The target is a response regulator receiver sensor signal transduction histidine kinase from Fischerella, or possibly one domain of it.

Target sequence: MSQESVSATKGNILIVDDQLDNLRVLSTILMDEGYQVCKALNGQMGLIACQTLAPDLILLDINMPDINGYEVCQRLKANWQTCSIPIIFLSVLDDVSDKVKGIKMDGADYITKPFQLEEVVVRVQNQYK

Starting nanobody, numbered sequentially along its chain: QVQLVESGGGSAQPGGSLRLSCAVSGSGWRPLAMGWFRQAPGKQRELVARIIIRSGATNYADSVKGRFTISRDNGWNTVYLQSNSLKPEDSAVYYCNVLLQLIGYPIEWDYWGQGTQVTVSS

The predicted pose of the binder on its target:
């Protein structure tokens, strides 16, 4: 990244969530912190965006109507081009306490809904540490 | 890959003018909206001016209405902010923002420039 003449930022983040309000809230928080933010409205578009952008970090909704977030994560981890990209899941508390304990995801981290600014900022920053 | 080039910042006297430009490039992406936000020391980033590329619709902060004009070139990849009647209160880092869409997909990318300093002497 040395000598790059384009805008220098903290990183490129992909948000995958089928709710426009969630995309708006998260993108506002992260853009204010200096990140470049890409938004995809479903799991299939999330997979396409990952290959097109090669993001540094993915914020990934669990409950999506086309491909749920756990399956998106599994597909990304199985592809050598995307398997190293860290993923933070976006979940409601019920999903985290019950369903995640039954599904093992390597290196998983979570941000709970509704989003709180400090939780989002801290968890994202930890991925760039 | 996407690149965003900002220019036109610098120093001005009160009542003076500056013209900012912001050009975006990147195959496979098209701009939907472009504009500037600004941030003075100790303040939050605020919208200055934005244009919807296809429609030409514009939006301005109240503090710059009548003094600043946003426009686009014929190619829709470059926008200009003509900043007239500058005041010391206009001093800030001005960040270009581009909302991009991947052609063929509902995938949007908010892309920010590195910022350019505008300083109006007091």
């Amino acid at each position: 990244m040395s000598q790059e003449s384009v805008s220098a930022t903290k990183g490129n983040i992909l948000i995958v969530d089928d709710q426009l309000d969630n995309l708006r809230v998260l993108s506002t928080i992260l853009m204010d912190e200096g990140y470049q933010v890409c938004k995809a409205l479903n799991g299939q578009m999330g997979l396409i965006a990952c290959q097109t952008l090669a993001p540094d970090l993915i914020l990934l909704d669990i409950n999506m109507p086309d491909i749920n977030g756990y399956e998106v994560c599994q597909r990304l981890k199985a592809n050598w081009q995307t398997c190293s990209i860290p993923i933070i899941f976006l979940s409601v508390l019920d999903d985290v306490s019950d369903k995640v304990k039954g599904i093992k995801m390597d290196g998983a981290d979570y941000i709970t809904k509704p989003f709180q600014l400090e939780e989002v900022v801290v968890r994202v920053q930890n991925q760039y540490k | 890959q996407v690149q965003l080039v900002e220019s036109g910042g610098g120093s001005a006297q009160p009542g003076g003018s500056l013209r900012l430009s912001c050009a975006v490039s990147g195959s496979g992406w098209r701009p939907l909206a472009m504009g500037w936000f600004r941030q003075a020391p100790g303040k939050q980033r605020e919208l200055v001016a934005r244009i919807i590329i296809r429609s030409g619709a514009t939006n301005y902060a109240d503090s710059v209405k009548g003094r600043f004009t946003i426009s686009r070139d014929n190619g829709w990849n470059t926008v200009y902010l003509q900043s007239n009647s500058l005041k010391p209160e206009d001093s800030a880092v001005y960040y270009c923002n581009v909302l991009l869409q991947l052609i063929g997909y509902p995938i949007e990318w908010d892309y920010w420039g590195q910022g350019t300093q505008v300083t109006v002497s007091s």

Every structure and binding outcome here is predicted by computation, and none is measured.

The first candidate is P106K+Y111A, both in the binder's CDR3. P106 rests on the target's M45, and Y111 lies against its Q36. The pair is predicted to be deleterious, so the starting design remains the parent, the design on which the next candidate is built. No reliable binding pose emerges. Losing proline's rigidity or tyrosine's ring could each be responsible.

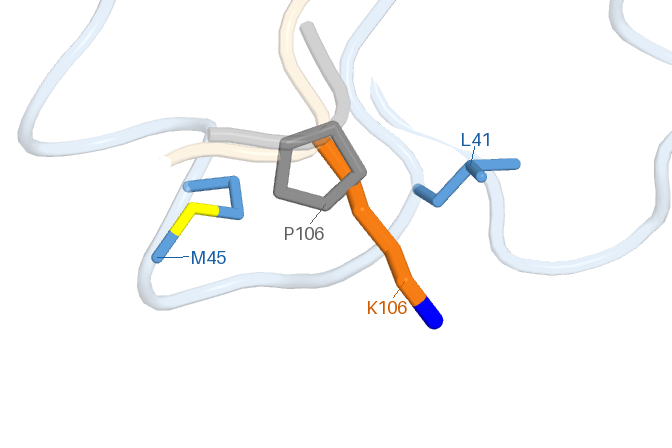
P106K near target L41 and M45, with the old side chain in gray, the new one in orange and target residues in blue. Throughout, dashed lines are the polar contacts of just the one model drawn; the text goes by what most predictions agree on, which may be fewer bonds.

Next comes I107L+D110E, again in CDR3. I107 sits against M45, I48 and A49 on a target helix. D110 touches target M31, forms a salt bridge with K39 and makes a backbone hydrogen bond with V37. This candidate underperforms in silico and is dropped. Its position on the target is uncertain. Both replacements preserve chemical character, which suggests that side-chain shape or length matters at one of these sites at least.

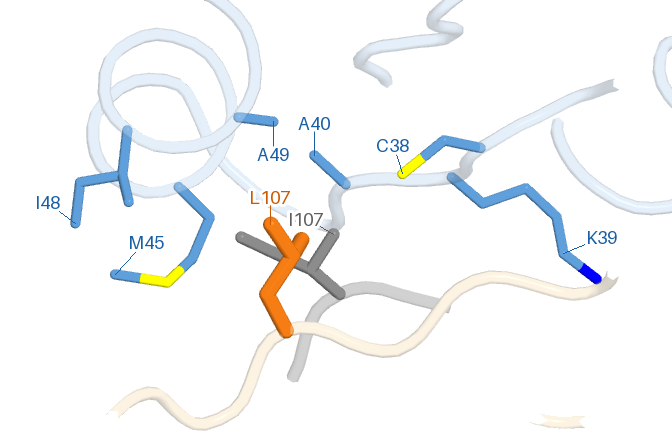
I107L beside target M45, I48 and A49.

P106D+W109Y changes the proline on target M45 and the CDR3 tryptophan that covers target V37, C38 and L53. It comes out far ahead in the prediction and becomes the parent. D106 only brushes K39, A40, L41 and M45, while Y109 keeps the tryptophan's partners and adds Q36. The binder's framework residue W112 also gains contact with target G34 and a hydrogen bond to the backbone of M31. A smaller ring may let the loop settle better along the target's strand, though the gain cannot be assigned to either replacement alone.

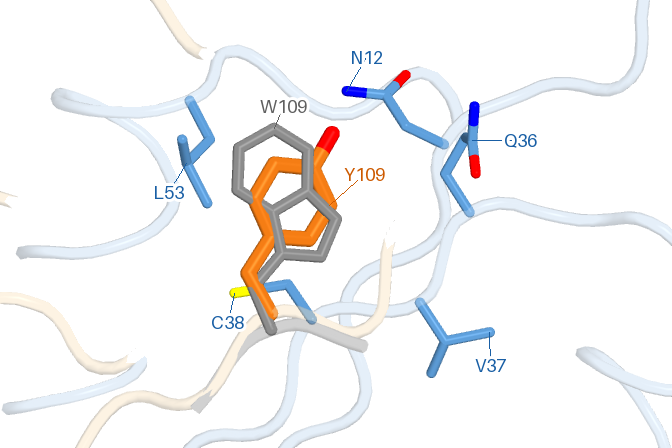
W109Y among target Q36, V37, C38 and L53.

In L99F+Y109F, the CDR3 residues replaced are a leucine that grazes target K39 and the tyrosine lying on Q36, V37, C38 and L53. The candidate is predicted to bind much worse, and the parent stays. The model cannot place it with confidence. The added bulk at 99 may disturb the loop, or the missing hydroxyl at 109 may matter.

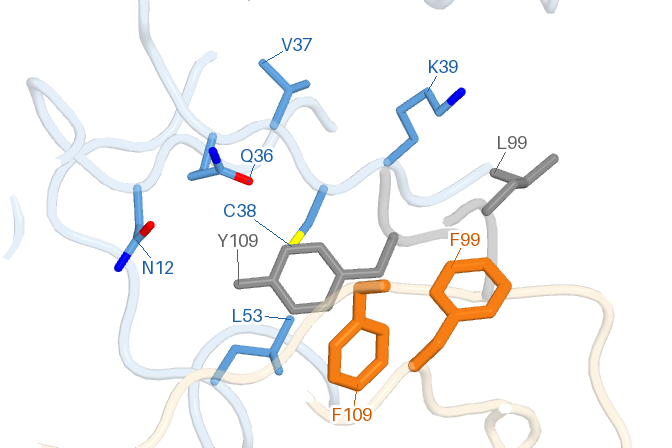
Y109F and L99F with target Q36 through K39 and L53.

A33T+D110H pairs a CDR1 position that has no lasting target contact with the aspartate that meets target M31, V37 and K39. The combination is predicted to be beneficial and is carried forward. T33 likewise makes no stable contact. H110 keeps the M31 contact and the backbone bond to V37, and in place of the salt bridge it lies against K39 and hydrogen-bonds to it. A ring that offers both a flat surface and polar atoms plausibly suits a site between methionine and lysine, although T33 could contribute indirectly.

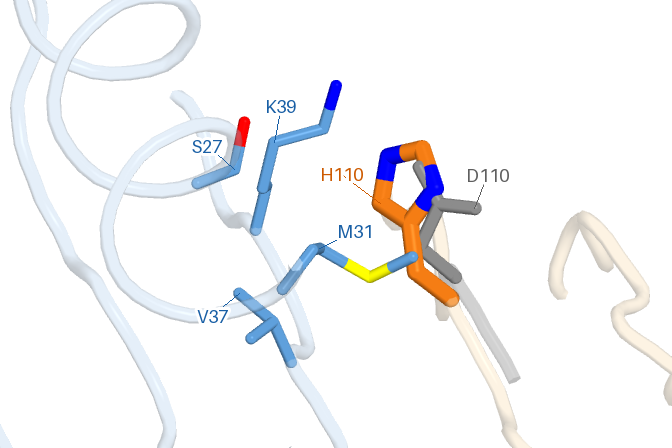
D110H near target M31, V37 and K39.

N97A+Y109R replaces a CDR3 asparagine in slight contact with target M31, along with the tyrosine spanning Q36 to C38 and L53. It is far inferior by the score and is set aside. No dependable pose is found. A flexible, charged arginine is probably a poor match for the largely nonpolar surface under Y109, but N97 might also support the loop.

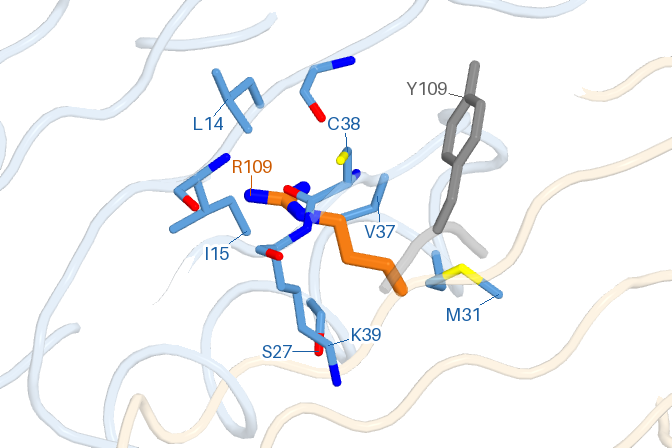
Y109R, laid onto the parent's pose, near target M31, V37, C38 and K39.

Y109F+H110R alters two neighbors: the tyrosine on target Q36, V37, C38 and L53, and the histidine on M31, V37 and K39. The prediction puts it well behind the parent, which is retained. Its binding mode is unresolved. Arginine would bring a positive charge close to K39. F109 has also appeared in an earlier losing candidate, which hints at a role for the hydroxyl, though no hydrogen bond from Y109 is seen to explain it.

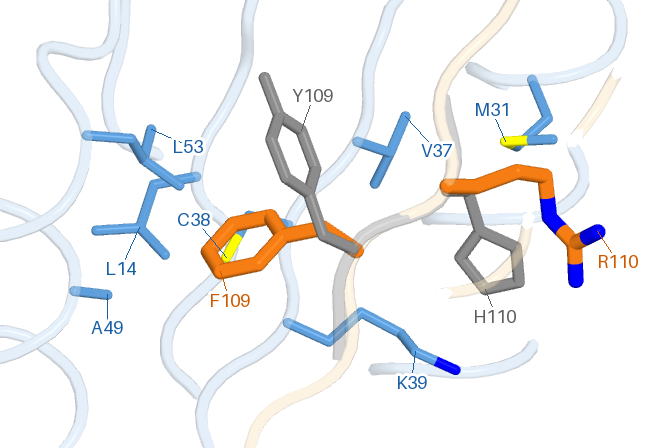
Y109F and H110R, overlaid on the parent's pose, with target M31, V37, C38, K39 and L53.

The same two residues, with the same contacts, are replaced in Y109W+H110E. This candidate underperforms badly in silico and goes no further. It yields no trustworthy complex. Tryptophan at 109 is compatible with a pose in the starting design, so suspicion falls partly on E110, which also featured in I107L+D110E. Simply giving up tyrosine and histidine may account for some of the loss.

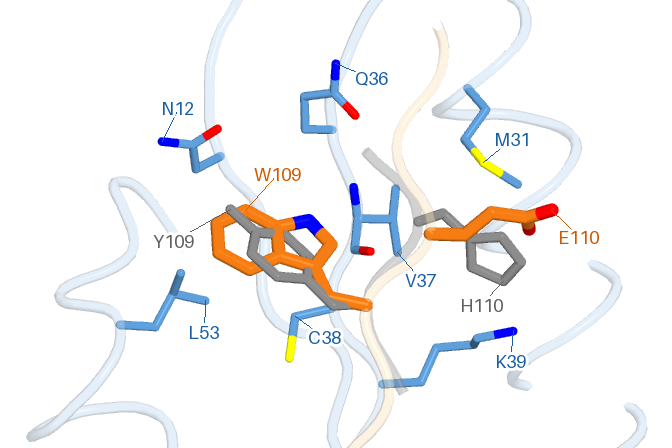
Y109W and H110E with target M31, Q36 through K39 and L53.

E108D+Y109S again replaces the tyrosine over target C38 and L53, this time with the CDR3 glutamate that binds K39 through both a salt bridge and a backbone hydrogen bond. The pair is predicted to be strongly deleterious, leaving the parent in place. The model settles on no clear pose. Both side chains are shorter, so serine probably leaves the nonpolar patch uncovered while aspartate may fall short of the lysine.

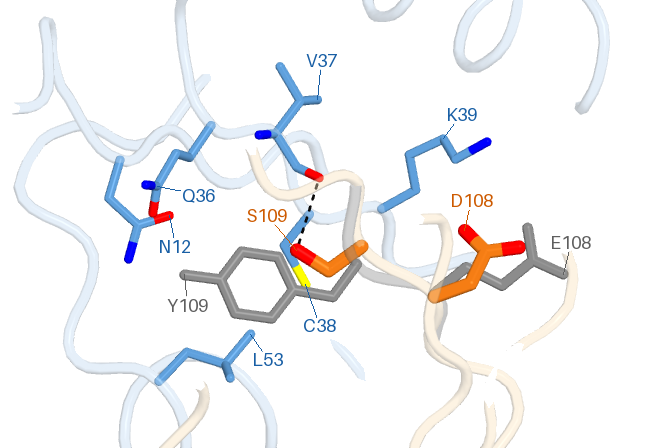
Y109S and E108D near target V37, C38, K39 and L53.

L102R+I107M concerns the CDR3 residues facing the target's helix, where L102 touches T52 and I107 touches M45, I48 and A49. Predicted binding is much worse, and neither replacement is kept. R102 hardly reaches T52. M107 holds I48 and A49 but exchanges M45 for C38. The likely cost is a looser fit against the helix, as two branched nonpolar side chains give way to longer, more flexible ones.

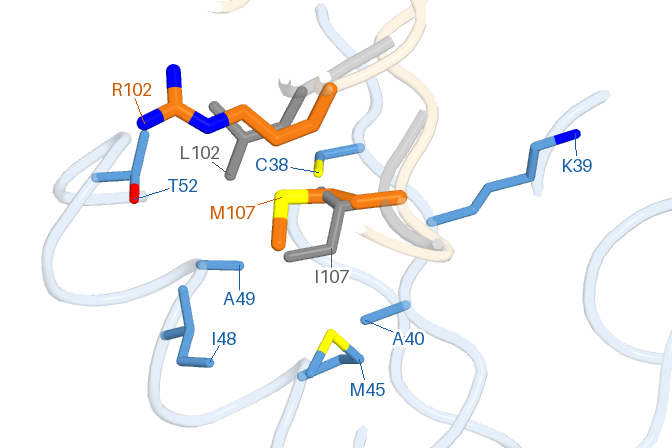
I107M and L102R with target C38, M45, I48, A49 and T52.

In D106R+E108D, the outgoing residues are the aspartate, which in this parent leans on target L41, and the glutamate paired with K39. The candidate comes out behind in the prediction and is discarded. R106 loses L41 and only skims K39. D108 keeps the backbone hydrogen bond but not the salt bridge. Glutamate's extra carbon seems needed to reach the lysine, and a positive charge at 106 may be unwelcome nearby.

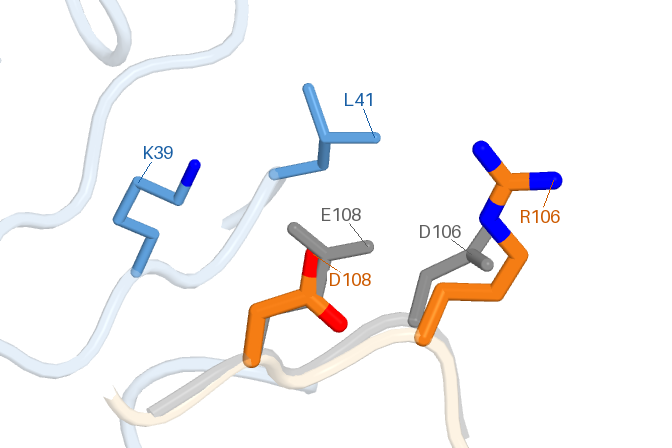
E108D and D106R beside target K39 and L41.

L102V+Y109A trims the leucine on target T52 and the tyrosine on Q36, V37, C38 and L53. By the score it is greatly inferior, so the parent stands. V102 has no persistent contact, and A109 retains only faint contact with V37 and C38. The binder shifts on the target, and its H110 no longer lies against K39. These side chains appear to help hold the loop in position as well as cover surface.

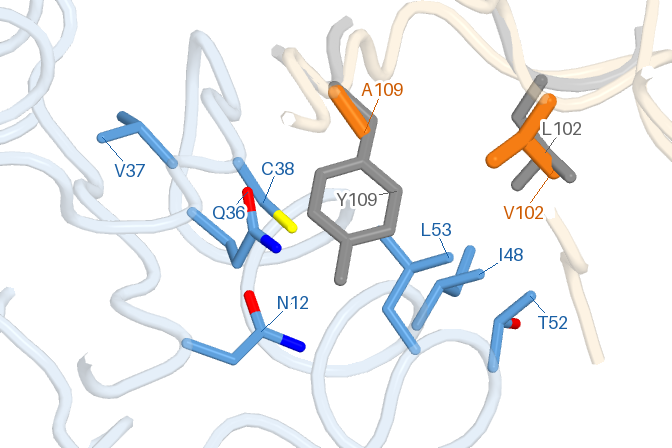
Y109A and L102V with target V37, C38, T52 and L53.

Y105Q+I107L replaces a CDR3 tyrosine resting on target M45 and I48, plus the isoleucine that shares those partners and adds A49. A large loss of binding is predicted, and the candidate is not adopted. It cannot be docked convincingly. Polar glutamine is probably ill suited to this hydrophobic helix face, and leucine, again part of a losing pair, branches at a different point from isoleucine.

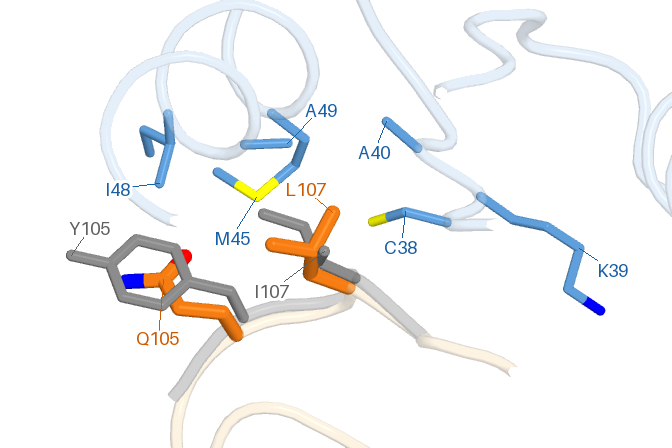
I107L and Y105Q near target M45, I48 and A49.

I107D+H110Y changes the isoleucine on target M45, I48 and A49 and the histidine between M31 and K39. It falls far behind in the prediction, and the parent is unchanged. No credible arrangement of the two proteins results. Burying a carboxylate among nonpolar residues is usually costly, which makes D107 the likelier cause, though the larger ring at 110 may add to it.

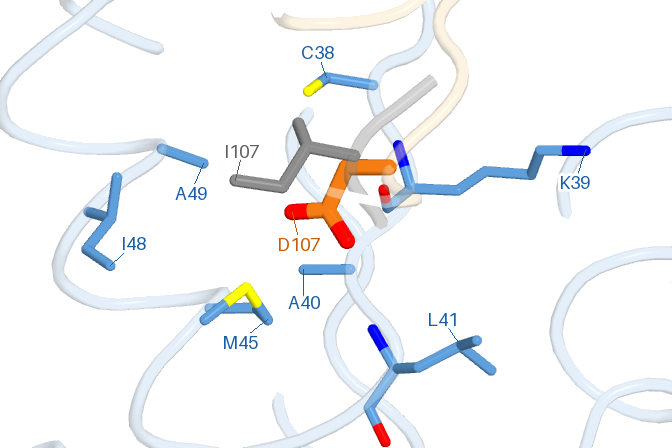
I107D, placed on the parent's pose, facing target M45, I48 and A49.

I107V+Y111I shortens that same helix-facing isoleucine and replaces the tyrosine against target Q36. The pair is predicted to be highly deleterious and is left behind. Once more the pose is indeterminate. Valine may leave a gap against the helix, while isoleucine at 111 lacks a flat ring to lay against the glutamine.

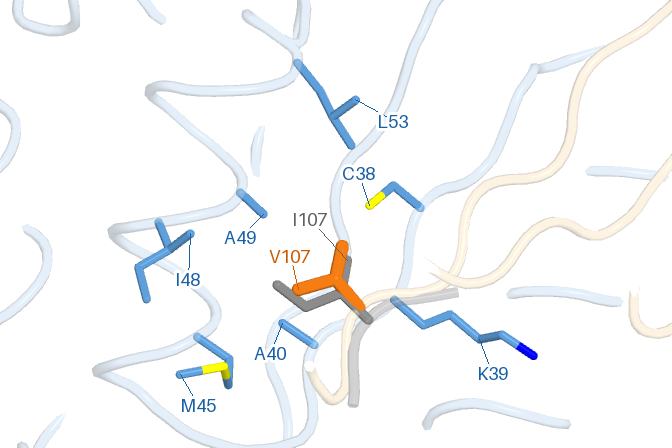
I107V with target M45, I48 and A49.

Y105M+Y111F replaces two tyrosines, one on target M45 and I48 and the other on Q36. It outperforms the parent in silico and takes its place. M105 and F111 keep those same partners, and the binder's D106 gains a backbone hydrogen bond with target L41. Meanwhile Y109 loses Q36 and V37, and H110 loses its hydrogen bond to K39. Neither hydroxyl seems necessary. Flexible, nonpolar methionine may fit the helix well and let the adjacent backbone approach L41, but the two replacements are not tested separately.

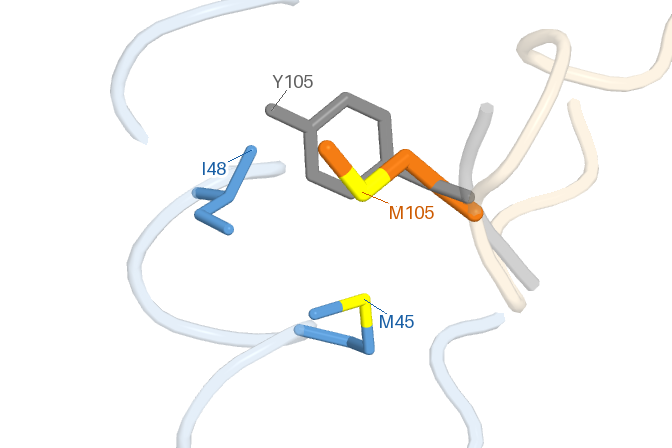
Y105M against target M45 and I48.

N97S+F111L changes the asparagine that grazes target M31 and the phenylalanine on Q36. It is predicted to bind worse and is not carried forward. S97 makes no consistent contact, while L111 still touches Q36. The binder's Y109 regains Q36 and V37, but the backbone bond between D106 and target L41 disappears. That bond may be worth more than the recovered contacts, and a ring may serve better than leucine at 111.

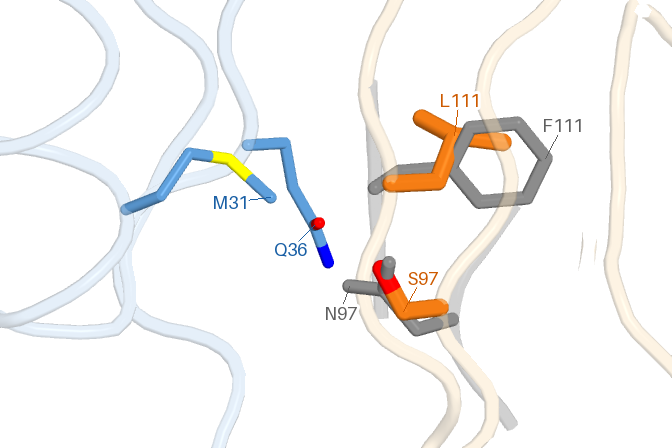
F111L and N97S near target M31 and Q36.

The best design overall carries A33T+Y105M+P106D+W109Y+D110H+Y111F. It is predicted to bind far better than the starting nanobody, with a confidently modelled interface.

Final sequence: QVQLVESGGGSAQPGGSLRLSCAVSGSGWRPLTMGWFRQAPGKQRELVARIIIRSGATNYADSVKGRFTISRDNGWNTVYLQSNSLKPEDSAVYYCNVLLQLIGMDIEYHFWGQGTQVTVSS

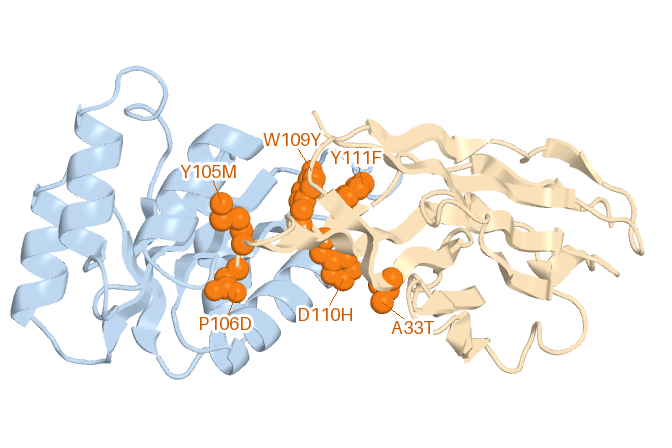
The final complex, with the target in pale blue, the binder in pale orange and side chains that differ from the start as orange spheres.

For this target, the predictions favor a CDR3 that runs along the strand from Q36 to A40 and the following L41. Backbone hydrogen bonds join binder D106 to target L41, E108 to K39, H110 to V37 and W112 to Q36. Position 108 is best served by glutamate, which is long enough to form a salt bridge with K39. Histidine at 110 and the framework W112 cover target M31, and an aromatic ring at 111, which needs no hydroxyl, lies on Q36.

On the neighboring helix, the predictions favor nonpolar side chains of the right shape: methionine at 105 over target M45 and I48, isoleucine at 107 over M45, I48 and A49, and the CDR1 residue W29 on T52 and L53. Tyrosine at 109 bridges strand and helix through target C38 and L53. Every candidate that replaces I107 or Y109 is predicted to fare worse, even with close analogues.

The predictions argue against positive charge near target K39 (at binder 106 or 110), polar or charged groups on the hydrophobic helix face, and shorter side chains at 102, 108 or 109. Because all replacements come in pairs, these preferences are inferred from patterns across candidates.